# Substitutions in a minibinder against an Enterobacter tail fiber assembly protein

The target is a tail fiber assembly protein from Enterobacter.

Target sequence: MRKFFSNTTRSFYWEEDKEVFDALGTWPADAVTVSEADWQSYQGVAPQWKLPAVDDNGEMYWIDDPSVDISAAVLRCNTERRDELLRKITQRAFPLLAAAAMKAATDEQKAELKNLQAYAVKLLNMTDLAEPKPAWPQIID

Starting binder sequence: GVYSREQLEELLGALEPEMPDAADAAEFRRRLREGVDSGLFTPEEISRILREWRARARRARRR

Here is the predicted structure of the unmutated complex.
């Protein structure tokens, strides 16, 4: 069965469905016939920040997603990950801070608090969040 | 979603009379309305639903 791809919608279409999409008014004007092999290769999850594309000859390839500022996306994703890690250690650290402030923390609780505080400072002081593969601090047991 | 609510309601109206079994038609309508309400309809999702509909119709004719 003939398969099509549209660069406008970044979607695959099947010949048998054309009547339905025509009735909806949404069959893409730029639909191009693609091979079964290209459908198999490009139907799945795209590489990060890539879109599938087709040339005029019906051959498929990956392009950069033009809606993504890759530098900004890398920085945003890494910043969100750092902030999530900080939130998680804050939840662990707050009871320990309270116990220490009340002079009720055990030696084990004091050691855990010190470890969490050192990890938090390393996260806060990261300077490579704009890099694709930052050096993520590791918590030491 | 990619599709407007009006377009999806038109699709529901076009497909509903062609279901061979009332229980299947009701289930198909329910799934389409869930997709409309959730905003999940892409062209691939429409095609997947059409394949499921055709398969149900083919099985119903064999019975």
């Amino acid at each position: 069965m003939r398969k099509f791809f549209s660069n406008t919608t970044r979607s695959f279409y099947w010949e048998e469905d054309k009547e339905v999409f025509d009735a909806l008014g949404t069959w893409p004007a730029d639909a191009v016939t693609v091979s079964e092999a290209d459908w198999q290769s490009y139907q799945g999850v795209a590489p990060q920040w890539k879109l599938p594309a087709v040339d005029d000859n019906g051959e498929m390839y990956w392009i950069d997603d033009p809606s993504v500022d890759i530098s900004a996306a890398v920085l945003r994703c890494n910043t969100e990950r750092r902030d999530e890690l900080l939130r998680k250690i804050t939840q662990r650290a707050f009871p320990l801070l309270a116990a220490a402030a009340m002079k009720a923390a055990t030696d084990e609780q004091k050691a855990e608090l010190k470890n969490l505080q050192a990890y938090a400072v390393k996260l806060l002081n990261m300077t490579d969040l704009a890099e694709p593969k930052p050096a993520w601090p590791q918590i030491i047991d | 979603g990619v599709y407007s609510r009006e377009q999806l309601e038109e699709l529901l109206g076009a497909l509903e009379p062609e279901m061979p079994d009332a229980a299947d038609a009701a289930e198909f309508r329910r799934r389409l309305r869930e997709g409309v309400d959730s905003g999940l309809f892409t062209p691939e999702e429409i095609s997947r639903i059409l394949r499921e509909w055709r398969a149900r119709a083919r099985r119903a004719r064999r019975r």

All structures and binding effects described here are model predictions, not experimental findings.

## Mutant 1

The variant carrying A to I at position 14 and A to V at position 57 is predicted to associate with the target more readily than the starting binder. In the binder's first helix, A14 had no lasting contact, whereas I14 reaches target V20. Binder E10 also settles against target L24. Position 57, in the third helix, stays off the target either way. The added hydrophobic contact is the likelier cause, though neither substitution is tested alone. Both are kept, and this mutant becomes the template, the best design so far, on which the next is built.

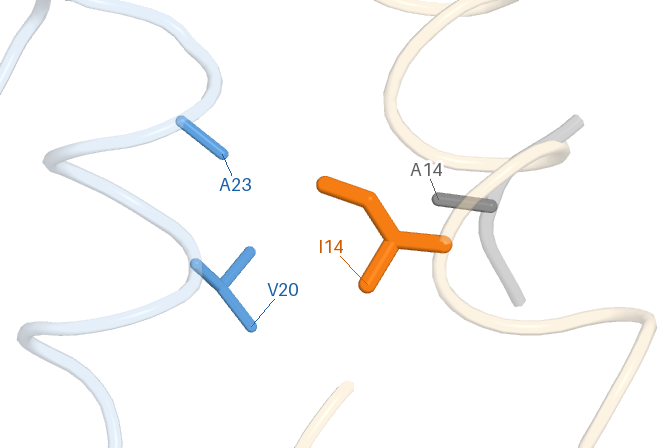
A to I at position 14 near target V20 and A23, with the old side chain gray, the new one orange and target residues blue. Each close-up shows one of several predicted models, with close polar atoms joined by dashes; a bond that most other predictions lack is treated as absent in the text.

## Mutant 2

The binder is modified through Y to F at position 3 and S to G at position 47, and its predicted affinity falls sharply. F3, in the N-terminal loop, keeps the tyrosine's contact with target T26 and adds F21. In the third helix, S47 lay against target W14 and hydrogen-bonded to D17, while G47 only grazes D17 and F21. New contacts from binder L50, R51 and R54 do not compensate. I suspect the glycine, which removes a hydroxyl and favors helix poorly, but the pair cannot be separated.

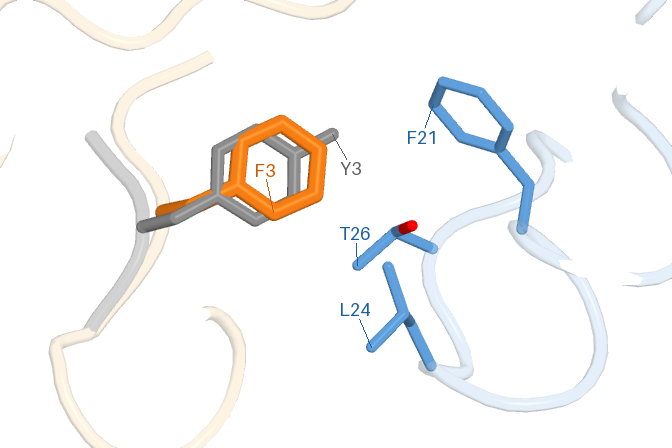
Y to F at position 3, with target F21, L24 and T26.

## Mutant 3

With R to S at position 54 in place, predicted binding is much weaker than for the template. From the third helix, R54 lay along target E16, hydrogen-bonded to its backbone and formed salt bridges with E16 and D17. Serine, short and uncharged, does none of this. Binder R51 takes over the salt bridges without rescuing the result, which suggests that the placement of the charge, or the backbone bond, matters too.

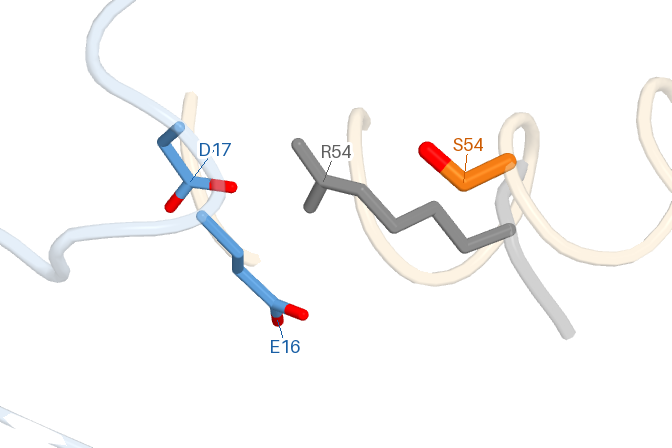
R to S at position 54, with target E16 and D17.

## Mutant 4

E to L at position 10 yields a binder predicted to be tighter than the template. Both side chains rest against target L24 from the first helix, so the partner is unchanged. Leucine presumably makes a better neighbor for that hydrophobic residue than a carboxylate does, and it also removes negative charge facing an acidic target. L10 joins the template.

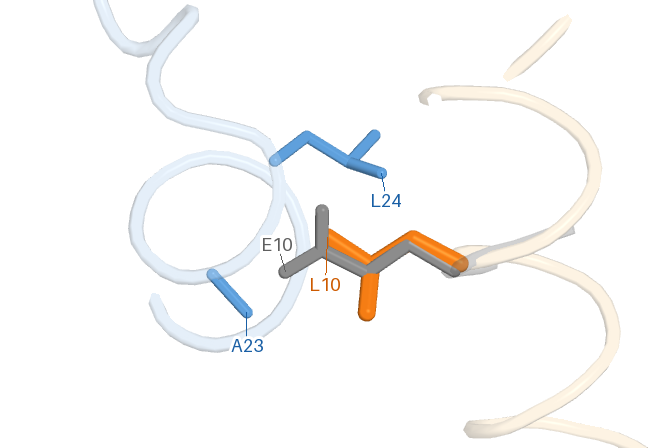
E to L at position 10, with target A23 and L24.

## Mutant 5

The variant with E to D at both positions 34 and 44 is expected to associate about as readily as the template. Position 34, in the second helix, is off the interface before and after. E44, near the start of the third helix, hydrogen-bonded to target S11 and the backbone of F12, which the shorter aspartate merely brushes. Binder P43 also loses target F21, and S47 its bond to D17. These losses cost surprisingly little, and the template stays.

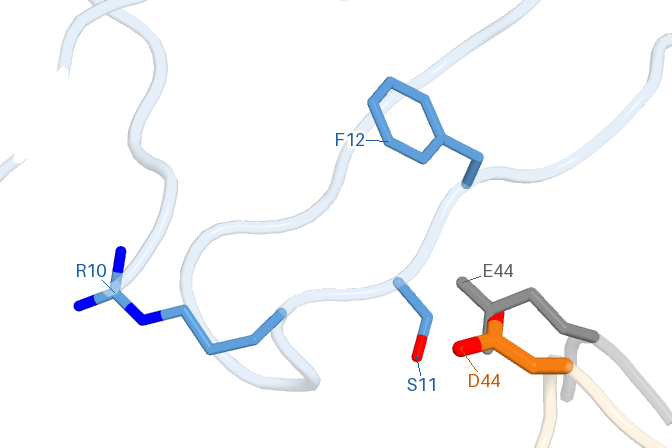
E to D at position 44, with target R10, S11 and F12.

## Mutant 6

The binder is altered by M to I at position 19, and its modelled affinity falls. Neither residue engages the target from this loop after the first helix, but binder I14 loses its contact with target V20. The effect looks indirect: a β-branched side chain may fit the loop differently and shift the neighboring helix. M19 is retained.

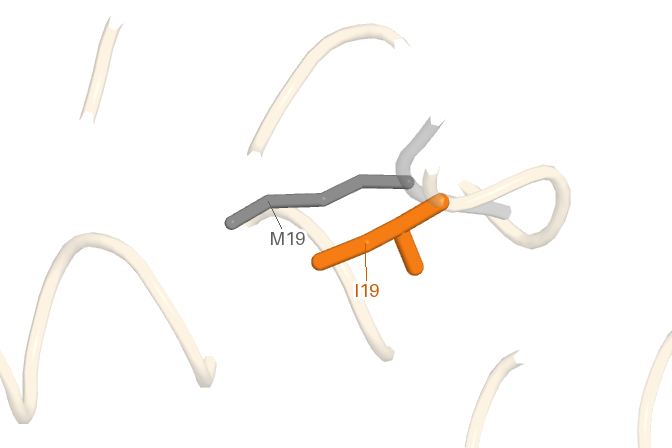
M to I at position 19, with no target residue close enough to be drawn.

## Mutant 7

With E to D at position 44 alone, computed binding is about the same as for the template. Aspartate again falls short of target S11 and F12, and the P43 contact with target F21 and the S47 bond to D17 again disappear. Binder R51 picks up target W14. The glutamate's hydrogen bonds thus seem dispensable, perhaps because water offers these polar groups nearly as much. E44 stays, since nothing is gained.

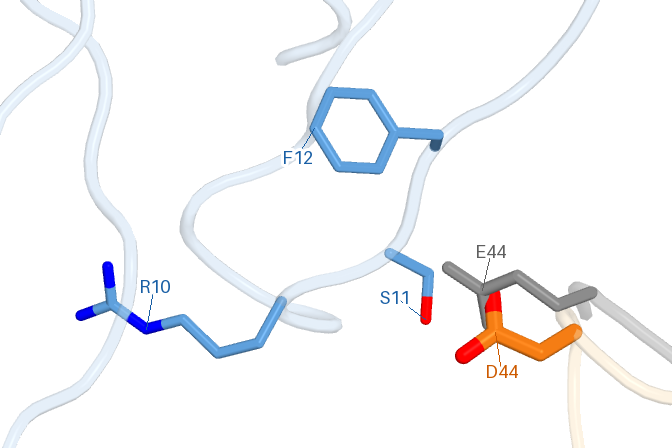
E to D at position 44, beside target R10, S11 and F12.

## Mutant 8

V to T at position 2 gives a binder predicted to be equivalent to the template. This residue sits in the N-terminal loop and makes no consistent contact with the target in either form. Trading a methyl for a hydroxyl preserves the shape of the side chain, and the added polarity apparently matters little here. The template keeps V2.

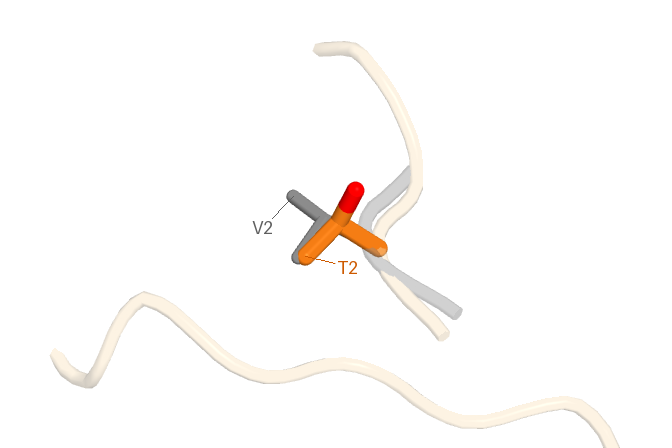
V to T at position 2, with no target residue near enough to show.

## Mutant 9

The variant carrying F to L at position 41 is predicted to associate more readily than the template. The position lies in the loop leading into the third helix, and neither side chain engages the target. Binder L10 actually loses its contact with target L24, so the contacts do not explain the gain. Leucine may let the binder's own helices settle better, but that is conjecture. L41 is carried forward.

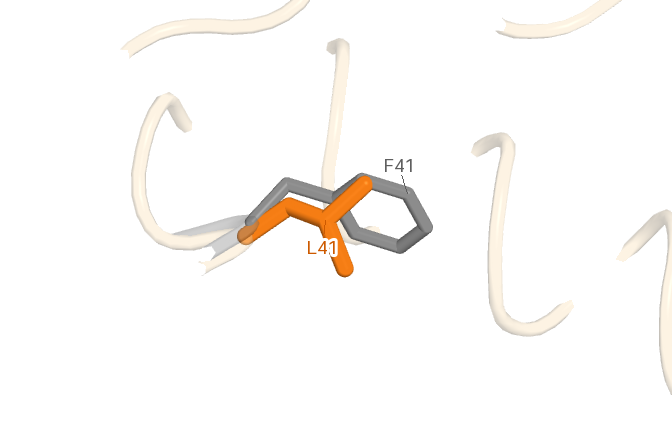
F to L at position 41, with no target residue in the immediate vicinity.

## Mutant 10

The binder is changed by P to K at position 43, and its predicted affinity drops. P43, at the head of the third helix, nestled against target S11, Y13 and F21. Lysine keeps both aromatic partners and hydrogen-bonds to the F12 backbone, but binder E44 loses its hold on S11 and F12, and S47 leaves W14. Binder Y3 gains a contact with target L24 and a bond to T26, without making up the difference. Proline's compact, rigid ring probably seats this end of the helix better.

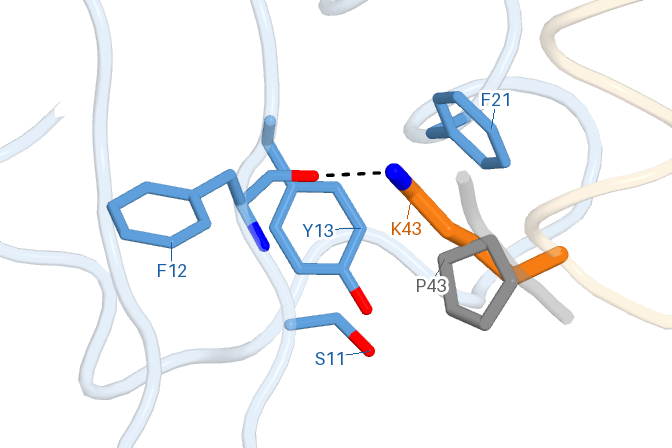
P to K at position 43, with target S11, F12, Y13 and F21.

## Mutant 11

With E to I at position 44 in place, expected binding is about the same as for the template. E44 touched target S11 and hydrogen-bonded to the F12 backbone, whereas isoleucine lies against F12 and W14. Hydrophobic contact replaces a polar one with no net benefit. As with aspartate, the position appears tolerant, and the template is unchanged.

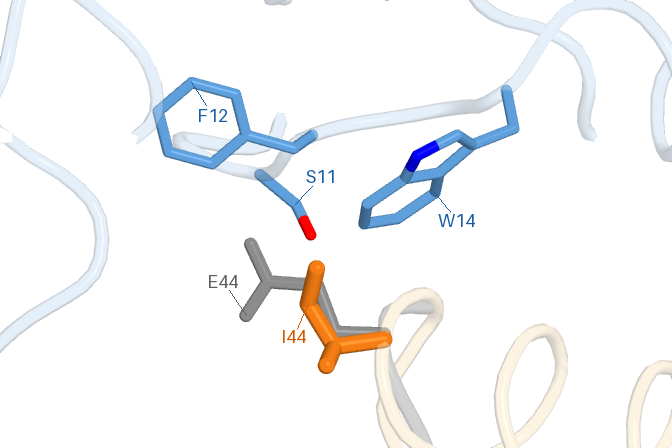
E to I at position 44, with target S11, F12 and W14.

## Mutant 12

L to V at position 11 together with L to F at position 50 yields a much looser binder in the model. In the first helix, V11 makes fuller contact with target V20 and L24, which L11 only skimmed. In the third, L50 fitted against target D17 and V20, while F50 keeps only V20. The ring may be too bulky for this spot, although valine could also disturb the binder's own packing. Neither substitution is kept.

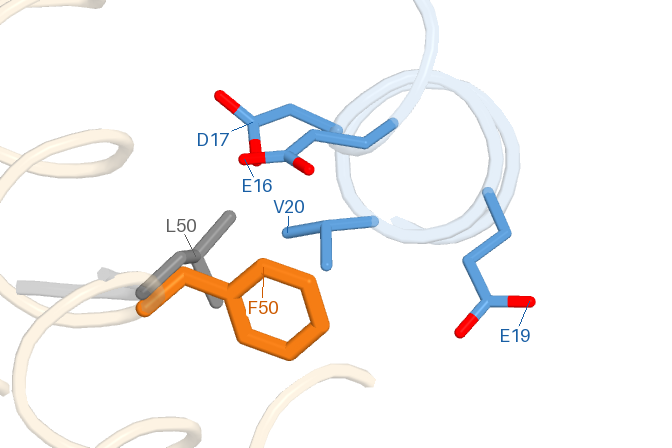
L to F at position 50, with target E16, D17, E19 and V20.

## Mutant 13

The variant with I to P at position 46 is predicted to associate far less readily than the template. I46 leaned on target F21 from the first turn of the third helix. With proline, the model cannot place the binder reliably, so there are no new contacts to read. Proline has less hydrophobic reach and no backbone NH, so it plausibly gives up F21 and distorts the helix as well.

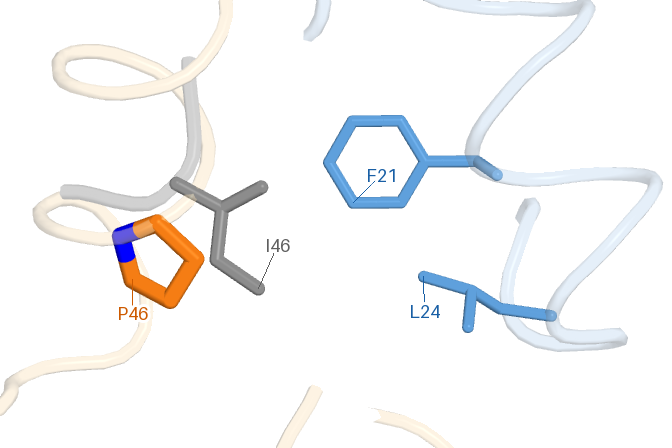
I to P at position 46, with target F21 and L24.

## Mutant 14

The binder is modified through L to G at position 50, and its computed affinity falls steeply. L50 covered target D17 and V20, and without it the binding arrangement becomes uncertain. Since this substitution comes alone, it points directly to the importance of position 50. Glycine would both leave a gap in the middle of the interface and loosen the helix.

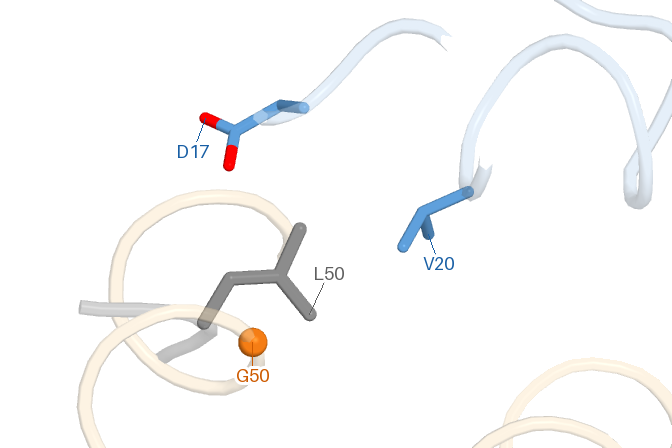
L to G at position 50, with target D17 and V20.

## Mutant 15

With E to K at position 44 and L to I at position 50 in place, predicted binding is weaker than for the template. K44 gives up target S11 and F12, while I50 retains D17 and V20. Binder R54 loses its packing and salt bridge with target E16, and Q7 its bond to the L24 backbone, despite new contacts from Y3, L10 and L11. Isoleucine's different branching may shift the helix, but the lysine could also be responsible.

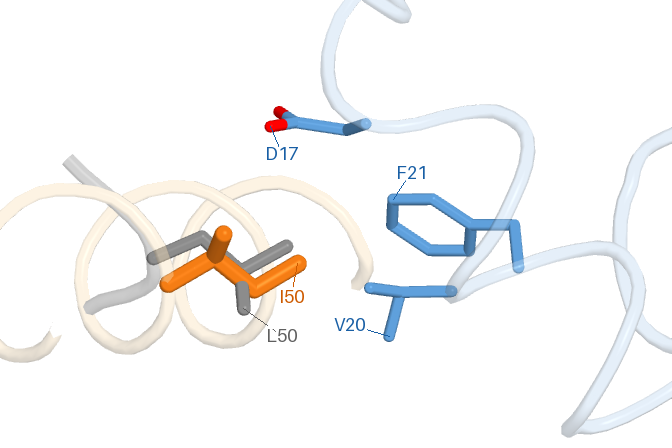
L to I at position 50, with target D17, V20 and F21.

## Mutant 16

E to G at position 44 combined with L to H at position 50 gives a binder predicted to be far looser than the template. G44 loses target S11 and F12. H50 still touches target V20 and now hydrogen-bonds to D17, and binder I14 gains A23, but R54 loses its bond to the E16 backbone. A polar ring seems a poor replacement for leucine even with a new hydrogen bond, though glycine may also weaken the helix.

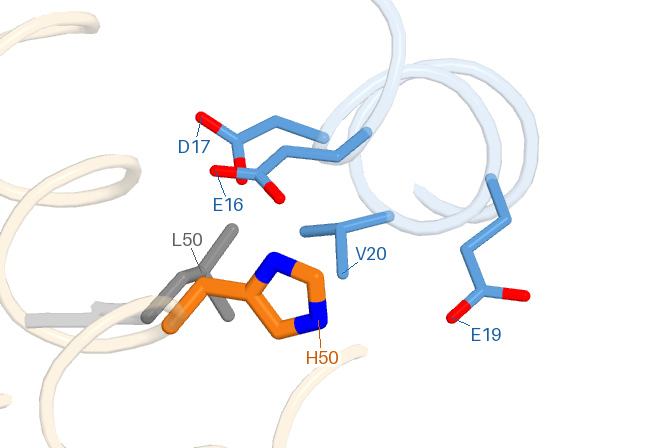
L to H at position 50, with target E16, D17, E19 and V20.

## The best design and what the target favors

The best design is mutant 9, which carries E to L at position 10, A to I at position 14, F to L at position 41 and A to V at position 57. It is predicted to bind far better than the starting design, with a confidently modelled interface.

Final binder sequence: GVYSREQLELLLGILEPEMPDAADAAEFRRRLREGVDSGLLTPEEISRILREWRARVRRARRR

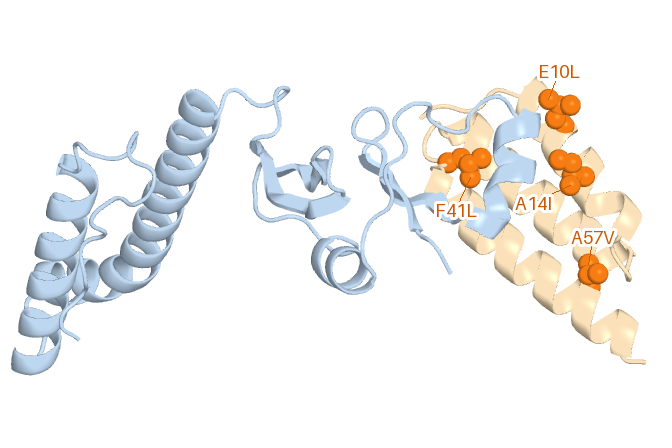
The whole final complex, with the target pale blue, the binder pale orange and the side chains that differ from the start as orange spheres.

The predictions favor a binder whose third helix carries the interface. They call for a compact proline at position 43 against target S11, Y13 and F21, a hydrophobic isoleucine at 46 on F21, and leucine at 50 across D17 and V20. Position 54 wants a long, positive arginine for the acidic pair E16 and D17. Serine at 47, serving target W14 and D17, is worth keeping, though it was never changed alone. Position 44 accepts glutamate, aspartate or isoleucine.

Around this core, the predictions favor hydrophobic residues in the first helix, with leucine at 10 near target L24 and probably isoleucine at 14 on V20. Binder Y3 on target T26 and Q7 on the L24 backbone complete that edge. Away from the interface, methionine at 19 and leucine at 41 are preferred.

The substitutions to avoid are lysine at 43, proline at 46, glycine at 50 and serine at 54. Glycine elsewhere in the third helix is suspect, as are phenylalanine, histidine and isoleucine at 50, although each appeared only alongside another change.